# Shaping an antibody against a RelE/ParE family protein

A surface that mixes charged and oily side chains sets a binder competing tasks: it must shelter the nonpolar groups from water without stranding any buried charge. That was the problem posed by our target, a lysine-rich plasmid stabilization system protein of the RelE/ParE family from Capnocytophaga.

Target sequence: MEIIWSKGAIRSLNATLKYWIKHNKSDAYSKKLYKMVSDELSNLSEKIESKVLVPFFEPDKILIDKKYSIFYKVNWENNELLIVRFWDNRRNPANLKLKIKEL

Starting antibody Fv: VH: QVQLVQSGGGVVQPRRSLRLSCAASGFDGYLFMDHWVRQAPGKGLEWVAVIWIILDKTYYADSVKGRFTVSRDNSKNTLYLQMNSLRAEDTSVYYCARSDNFFISEYGGSTDYPTWGQGTLVTVSS VL: QPVLTQPPSASGSPGQRVTISCSGSSSLIGSGRINWYQQLPGTAPKLLIYSNSYRASGVPDRFSGSKSGTSASLAISGLQSEDEAVYYCAARESPLTPDEVFGGGTKLTVL

Co-folded model of the target and the binder:
């Protein structure tokens, strides 16, 4: 199924990659994180399309590297996997807001 | 909104070198691919090279491989094409373009992919 | 080398519907994502359609894209004189290898 990102999710992922490059003075972790995100979303897309996984919540979530959550929903009519939020789980959960138009 | 402004073209003799620049303004980041695409006079579009920014990985068309080098200065949000060993068949308008690895949409098409620069003419003649 | 094939020209009268085809291998069109570009005379290409059928921002809904099997189509309804341009289809064989293949272009004439 097609993977469609919200602008907010892309901005959050990009900010996380930039943070680790600056903090580590190296792109090694950011490359690894990006690859994990890409691989996990491809795997998620296959499982949902084949009905091996049926999302329970809307949005539902997956964990990346035990540190990040990707919130997603499925548009079954268009066969699309919608990526609503990329979230660092070490942040204050009170700041996690899921906009209605992203749900 | 991303804007791409190109510079560095001109007339040059065969076997000489030229460097093209493409400065991006607006949103910067690592989740883009920057491309070079060329168009010979009266001909169609030909992909030349790309840099996958986050992976720092480059790919080249066979026609330019070993002669051209794409690079990027992330602090200046600027893409470069170093063209060495230029040939007459390299004469083209060169465009830079920015795309993403994801299909990004807030409303099914609000992304800036792909955004094109204005084009820079390179003429290789003796 | 992968190839995308377009008719070299197309024509229509104002108000008519015209369709521009793009054909290629199953790896380019079948499993790939097709973009369409408009190039007005003397200008850089402009994205019209991305990912087979999505319109770029600011593109009127009289432009539409579709894909079936190893063929893709750009349709222009309500043809206008300003639609006179060269139209390119483009595809990538793999999302992990981001080399884009362009069709030869279709010159649309508005009669």
């Amino acid at each position: 199924m097609e993977i469609i990102w919200s602008k907010g999710a892309i901005r959050s992922l990009n900010a996380t990659l930039k943070y680790w490059i600056k903090h580590n003075k190296s792109d090694a972790y950011s490359k690894k994180l990006y690859k994990m995100v890409s691989d996990e979303l491809s795997n998620l897309s296959e499982k949902i399309e084949s009905k091996v996984l049926v999302p329970f919540f809307e949005p539902d979530k997956i964990l990346i590297d035990k540190k990040y959550s990707i919130f997603y929903k499925v548009n079954w009519e268009n066969n699309e996997l919608l990526i609503v939020r990329f979230w660092d789980n070490r942040r204050n959960p009170a700041n996690l807001k899921l906009k209605i138009k992203e749900l | 909104q991303v804007q791409l402004v190109q510079s560095g073209g001109g007339v040059v003799q065969p076997r000489r070198s030229l460097r093209l620049s493409c400065a991006a303004s607006g949103f910067d980041g690592y989740l883009f691919m920057d491309h070079w695409v060329r168009q010979a006079p009266g001909k169609g579009l030909e992909w030349v090279a790309v840099i996958w920014i986050i992976l720092d990985k480059t790919y080249y068309a066979d026609s330019v491989k070993g002669r051209f080098t794409v690079s990027r200065d992330n602090s200046k949000n600027t893409l470069y094409l170093q063209m060495n060993s230029l040939r007459a068949e390299d004469t083209s308008v060169y465009y830079c373009a920015r795309s993403d690895n994801f299909f990004i949409s807030e409303y099914g098409g609000s992304t800036d992919y792909p955004t094109w620069g204005q084009g820079t003419l390179v003429t290789v003649s003796s | 080398q992968p190839v995308l094939t377009q008719p070299p020209s197309a024509s229509g009268s104002p108000g008519q519907r015209v369709t521009i085809s793009c054909s290629g291998s199953s790896s380019l069109i079948g499993s790939g994502r097709i973009n369409w570009y408009q190039q007005l005379p003397g200008t850089a290409p402009k994205l019209l359609i991305y990912s087979n059928s999505y319109r770029a921002s600011g593109v009127p809904d009289r432009f539409s894209g579709s894909k079936s099997g190893t063929s893709a189509s750009l349709a222009i309804s309500g043809l206008q004189s300003e639609d006179e341009a060269v139209y390119y289809c483009a595809a990538r064989e793999s999302p992990l290898t981001p080399d884009e293949v362009f069709g030869g272009g279709t010159k649309l004439t508005v009669l």

All structures and effects on binding described here came from computation, not experiment. H: and L: mark the antibody's heavy and light chains, each numbered sequentially, while unprefixed residues belong to the target. Every round modified the reference, meaning the best design so far, and was compared with it. The first reference was the starting antibody, which could not be placed reliably on the target.

## Round 1

H:p.Tyr30Ile/L:p.Arg33Tyr was flagged for a predicted affinity loss. It replaced an aromatic ring in CDR-H1 with a branched aliphatic side chain, and a positive charge in CDR-L1 with a ring. The placement remained uncertain, so no contact could explain the decline.

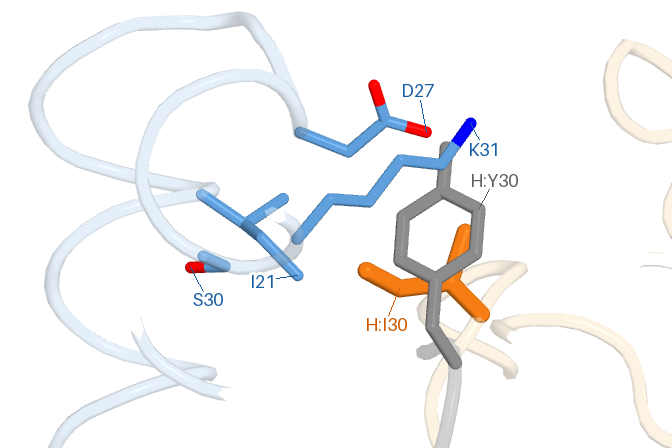
H:p.Tyr30Ile near Ile21, Asp27, Ser30 and Lys31, with the old binder overlaid on the new pose (old side chain gray, new orange, target blue). Only one of the repeated predictions is pictured each time, with dashes for its possible hydrogen bonds; some don't hold up in repeat predictions, and the text doesn't count them.

## Round 2

With H:p.Leu31Tyr/H:p.Phe102Met, the predicted verdict was impaired binding. CDR-H1 gained a bulky ring while CDR-H3 traded one for a flexible chain. Neither had identifiable partners on the target.

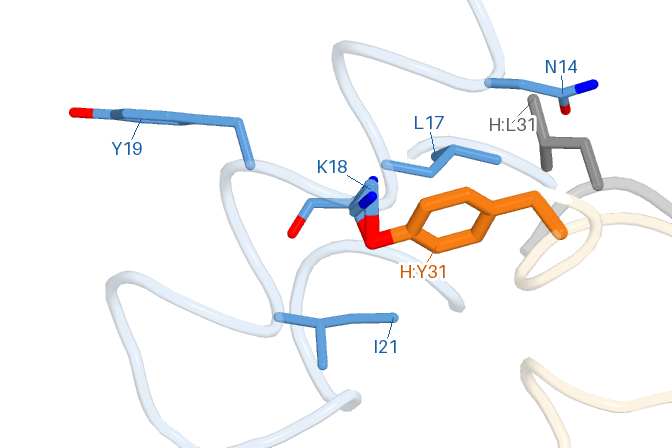
H:p.Leu31Tyr near Asn14, Leu17, Lys18, Tyr19 and Ile21, with the old binder overlaid.

## Round 3

The H:p.Leu31Glu/H:p.Ser105Ala variant was dropped as a weaker predicted binder. It put a charge at a hydrophobic CDR-H1 position and removed a hydroxyl from CDR-H3. Burying carboxylates is costly, but the model could not establish whether this one was buried.

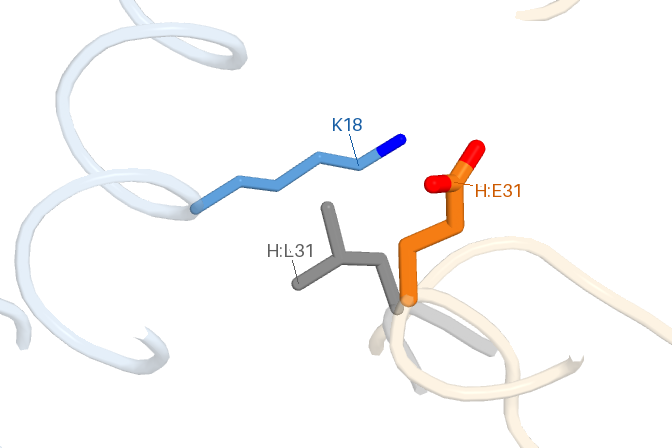
H:p.Leu31Glu near Lys18, with the old binder overlaid.

## Round 4

H:p.Leu31Ile/H:p.Ile104Glu drew a flag for lower predicted affinity. The first substitution merely moved a side-chain branch, whereas the second made an oily CDR-H3 position acidic. Without dependable contacts, their effects could not be separated.

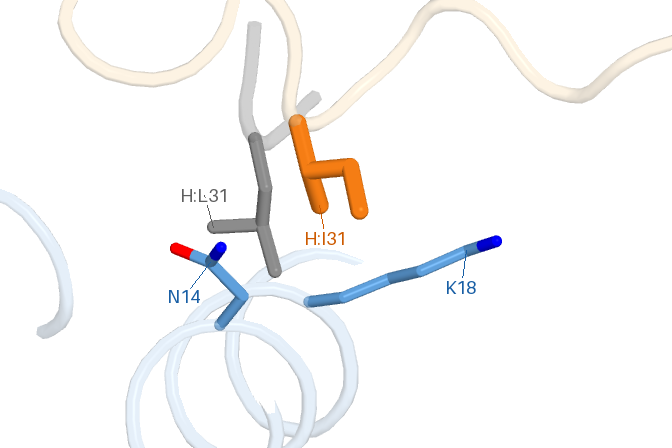
H:p.Leu31Ile near Asn14 and Lys18, with the old binder overlaid.

## Round 5

Once H:p.Tyr30Phe/H:p.Asn101Phe was introduced, binding was expected to suffer. Both substitutions made the heavy-chain loops greasier, removing a hydroxyl and an amide. The extra nonpolar surface produced no well-defined complex.

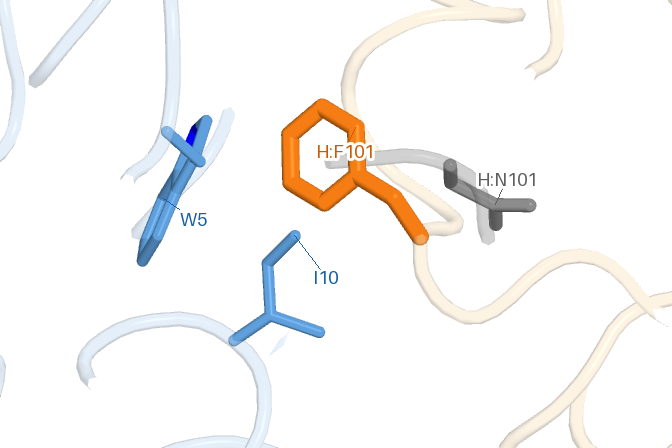
H:p.Asn101Phe near Trp5 and Ile10, with the old binder overlaid.

## Round 6

The H:p.Ile54Asn/L:p.Arg33Asn variant was set aside, with weaker binding predicted. Small polar amides replaced a hydrophobic group in CDR-H2 and a charge in CDR-L1. The docking stayed too uncertain to say why this hurt.

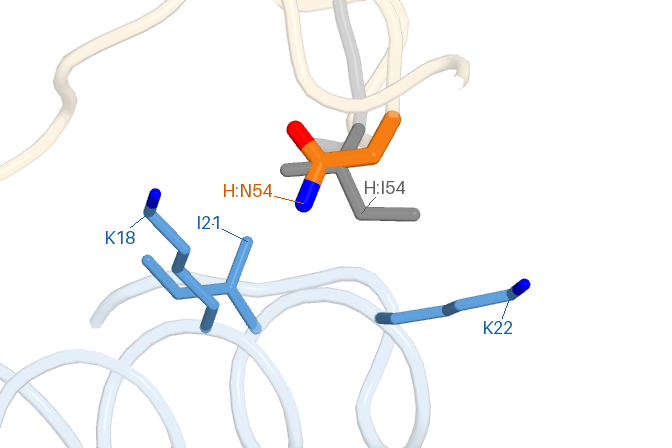
H:p.Ile54Asn near Lys18, Ile21 and Lys22, with the old binder overlaid.

## Round 7

The flag on H:p.Tyr30Asp/L:p.Arg33Asn was a predicted loss of affinity. Both changes made the antibody more negative, which might seem to suit a lysine-rich target, yet no trustworthy interface appeared.

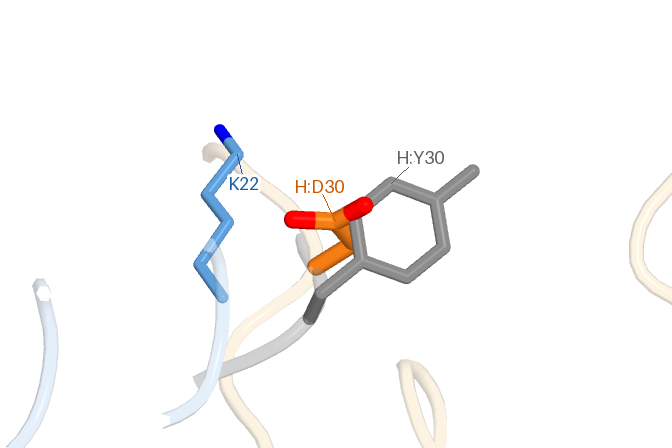
H:p.Tyr30Asp near Lys22, with the old binder overlaid.

## Round 8

For H:p.Leu31Tyr/L:p.Ser51Met, the computed verdict was impairment. This time H:Tyr31 was accompanied by a longer, less polar side chain in CDR-L2. Again, the complex was too poorly defined to suggest a cause.

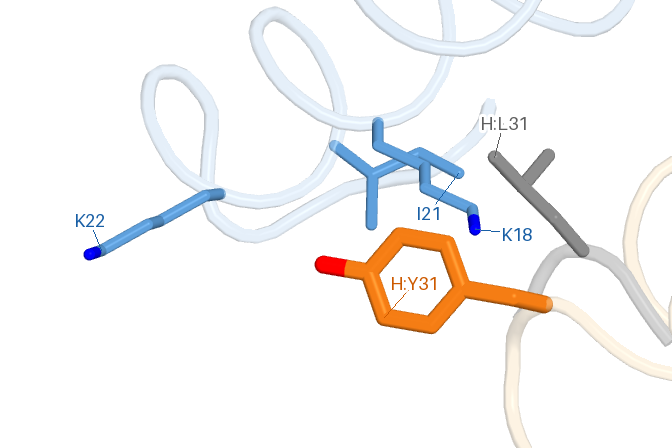
H:p.Leu31Tyr near Lys18, Ile21 and Lys22, with the old binder overlaid.

## Round 9

The H:p.Asn101Pro/H:p.Ile104Glu variant was predicted to bind worse and was discarded. Proline restricts the backbone and glutamate prefers water, so either could have reshaped CDR-H3, though no reliable structure supported that guess.

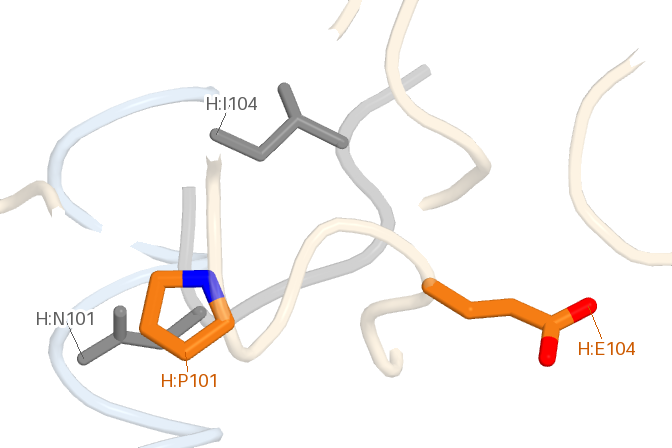
H:p.Asn101Pro/H:p.Ile104Glu with the old binder overlaid and no target residue close enough to draw.

## Round 10

H:p.Leu31Pro/H:p.Asn101Asp/L:p.Arg33Val was flagged for reduced predicted affinity. It constrained CDR-H1, added an acid to CDR-H3 and removed a base from CDR-L1. The placement was still unresolved, and the starting antibody remained the reference.

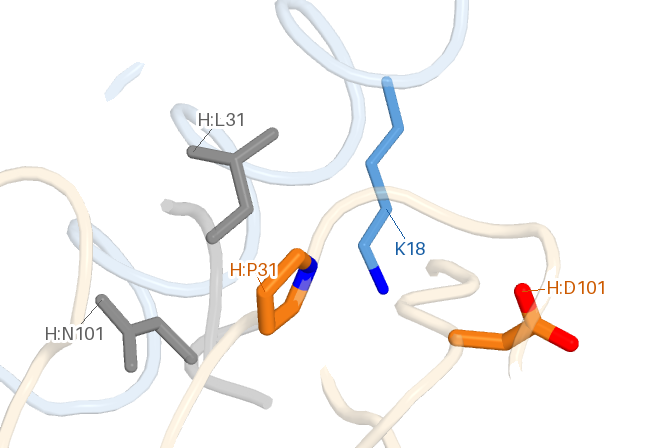
H:p.Leu31Pro/H:p.Asn101Asp near Lys18, with the old binder overlaid.

## Round 11

With H:p.Gly29Asn/L:p.Gly32Arg, the verdict was a large predicted improvement, and this became the reference. The antibody now settled into a defined position. H:Asn29 in CDR-H1 rested against the helical residue Asn14, while L:Arg32 in CDR-L1 had no consistent partner.

That modest contact seemed too little to explain the gain. Glycine permits many backbone shapes, so replacing it may have steadied either loop, but neither substitution was tested alone.

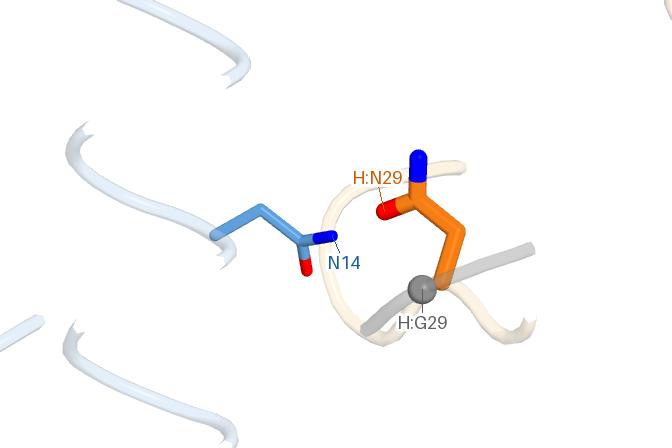
H:p.Gly29Asn beside Asn14.

## Round 12

The H:p.Ile104Glu/H:p.Ser105Pro/H:p.Gly108Ala variant was dropped, with far weaker binding predicted. In the reference, these CDR-H3 residues had only grazed the target: H:Ile104 at Ser38, H:Ser105 at Ser42, and H:Gly108 at Met1 and Glu2.

Afterward, the defined placement was lost altogether. Such light contacts hardly accounted for that, suggesting that the added charge, the backbone restrictions or both had disturbed the loop.

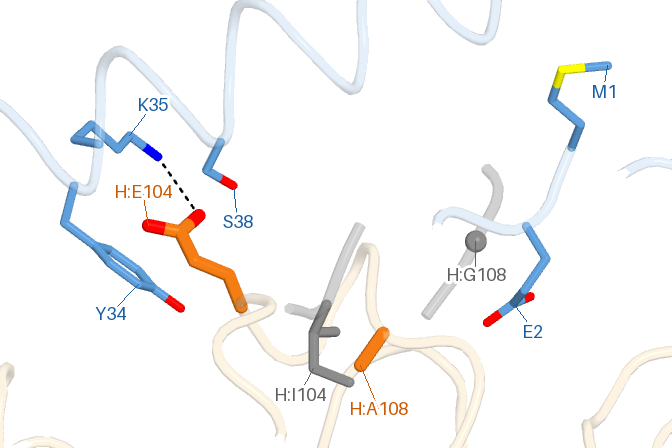
H:p.Ile104Glu/H:p.Gly108Ala with Met1, Glu2, Tyr34, Lys35 and Ser38.

## Round 13

H:p.Leu31Ile/H:p.Trp52Glu was flagged for a predicted affinity gain and carried forward. Like the leucine before it, H:Ile31 nestled against Leu13, Asn14, Leu17 and Tyr34, a largely nonpolar helical patch suited to an aliphatic side chain. It also added a backbone hydrogen bond to Asn14. In CDR-H2, H:Glu52 stayed against Tyr34 but lacked the tryptophan's hydrogen bond to it.

The whole antibody shifted. H:Tyr30 reached Leu17, H:Ile54 moved from Ser30 to Lys31, and L:Arg32 formed a salt bridge with Glu2. Meanwhile, H:Phe102 lost a backbone hydrogen bond to Tyr34, and H:Phe103 left Ser38. The benefit may have come from this reseating, which could not be assigned to either substitution.

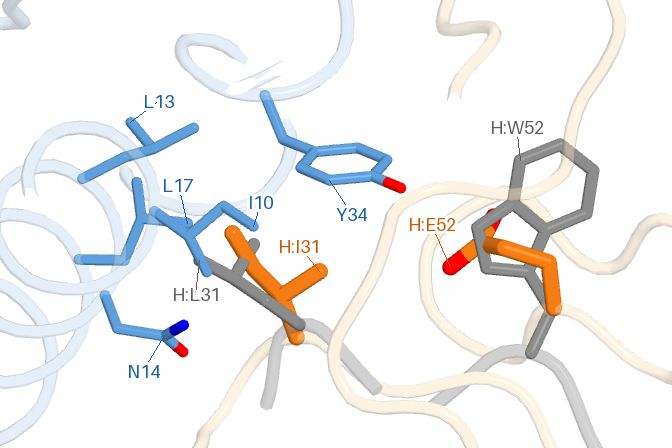
H:p.Leu31Ile/H:p.Trp52Glu with Ile10, Leu13, Asn14, Leu17 and Tyr34.

## Round 14

When H:p.Tyr30Val/H:p.Ser105Pro/L:p.Leu96Asn was introduced, binding was predicted to improve, making this the reference. H:Val30 kept the tyrosine's backbone hydrogen bond to Asn14 and its contacts with Leu17, Lys18 and Ile21, giving up only Ser30. A compact hydrophobic group apparently sufficed here. Neither H:105 nor L:96, in CDR-L3, engaged the target consistently before or after.

Elsewhere, H:Asn101 gained a hydrogen bond to Lys7 and H:Phe102 settled against Val37 and Ser38, while L:Pro95 left Glu2. The new proline may have helped organize CDR-H3, although its contribution was not isolated. Its presence here showed that it need not cause the collapse seen in round 12.

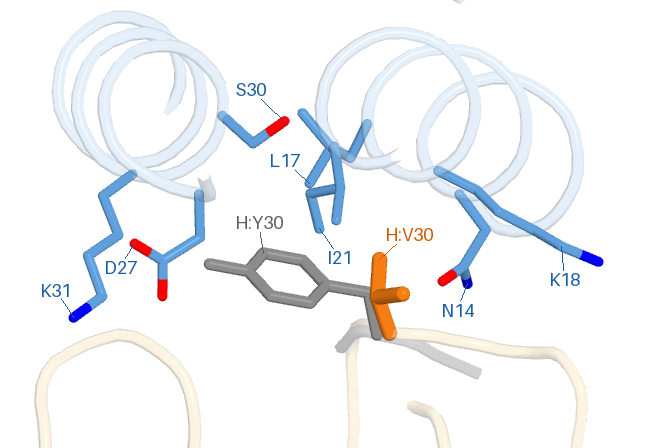
H:p.Tyr30Val with Asn14, Leu17, Lys18, Ile21, Asp27, Ser30 and Lys31.

## Round 15

The H:p.Ile104Glu/H:p.Gly108Ala variant was predicted to bind far worse and was rejected. H:Ile104 had lain against Ser38 and Leu41, whereas glutamate merely brushed Tyr34 and Ser38. H:Gly108 had skimmed Glu2 and Ile3, and alanine kept only the faint Ile3 contact.

H:Asn101 lost its bond to Lys7, H:Phe102 left Ser38, and H:Tyr107 left Ser45. New contacts from H:Phe103 to Tyr34 and from H:Tyr107 to Ser38, including a hydrogen bond, did not compensate. A carboxylate was plausibly a poor neighbor for Leu41, and every variant containing H:Glu104 had declined. It never appeared alone, however, so alanine could also have been responsible.

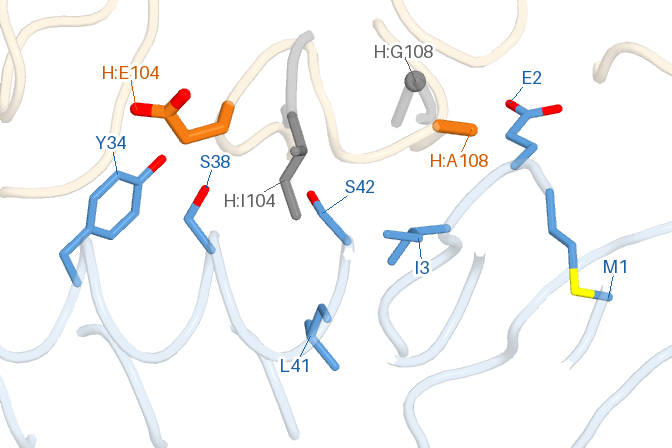
H:p.Ile104Glu/H:p.Gly108Ala with Met1, Glu2, Ile3, Tyr34, Ser38, Leu41 and Ser42.

## Round 16

H:p.Ile104Tyr/H:p.Ser110Arg/L:p.Tyr50Trp was flagged as leaving predicted affinity about the same, so the reference stood. H:Tyr104 preserved the Ser38 and Leu41 contacts, reached Ile3 and hydrogen-bonded to Trp5. H:Arg110 only grazed Glu2, as serine had grazed Ile4 and Leu103. In the framework, L:Trp50 retained Leu103 but exchanged Lys7 for Ile4.

L:Arg33 gained contact with Glu2 and hydrogen bonds to the backbone of Asn78 and Asn79. Against that, H:Val30 left Ile21, H:Asn101 lost Lys7, and H:Tyr107 lost its backbone pairing with Ile3. The gains and losses appeared to cancel.

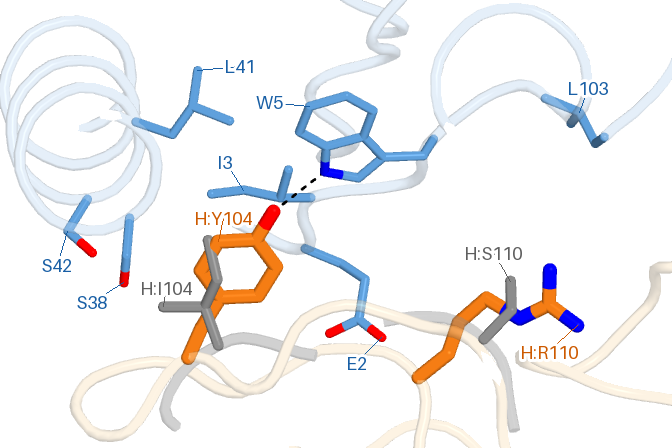
H:p.Ile104Tyr/H:p.Ser110Arg with Glu2, Ile3, Trp5, Ser38, Leu41, Ser42 and Leu103.

## What the target wants

The best design came from round 14, with a confidently modelled interface and far stronger predicted binding than the start. It carried H:p.Gly29Asn/H:p.Tyr30Val/H:p.Leu31Ile/H:p.Trp52Glu/H:p.Ser105Pro and L:p.Gly32Arg/L:p.Leu96Asn.

Final sequence: VH: QVQLVQSGGGVVQPRRSLRLSCAASGFDNVIFMDHWVRQAPGKGLEWVAVIEIILDKTYYADSVKGRFTVSRDNSKNTLYLQMNSLRAEDTSVYYCARSDNFFIPEYGGSTDYPTWGQGTLVTVSS VL: QPVLTQPPSASGSPGQRVTISCSGSSSLIGSRRINWYQQLPGTAPKLLIYSNSYRASGVPDRFSGSKSGTSASLAISGLQSEDEAVYYCAARESPNTPDEVFGGGTKLTVL

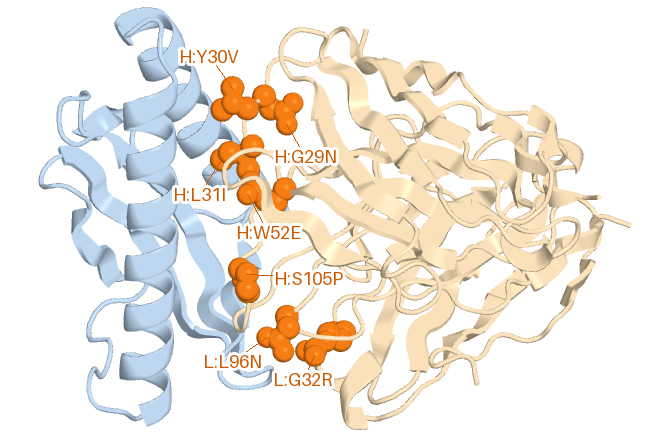
The final complex, with the target pale blue, the binder pale orange and side chains differing from the start as orange spheres.

The predictions favored hydrophobic cover for the target's helices. Aliphatic H:Val30 and H:Ile31 shared the patch around Leu17 and anchored their backbones to Asn14. Tyr34 was surrounded by H:Ile31, H:Ile54, H:Leu55 and H:Phe102, with H:Glu52 hydrogen-bonding to it in this model. The H:Phe102 ring also spanned Trp5, Leu13, Val37 and Ser38. Beside Leu41, H:104 appeared to need nonpolar bulk, from isoleucine or possibly tyrosine.

Around that core, the favored design matched polar partners. H:Tyr107 paired with the Ile3 backbone and hydrogen-bonded to Glu46. H:Asn101 and acidic H:Asp112 met Lys7, basic L:Arg32 and L:Arg92 met Glu2, and L:Arg33 met Glu80. Aromatic L:Tyr50 and L:Tyr54 covered the terminal Leu103.

The predictions argued against glutamate at H:104, especially with alanine at H:108, and against larger side chains that win new contacts at the expense of existing ones. Since substitutions always came in groups, the evidence favored these combinations more firmly than any single residue.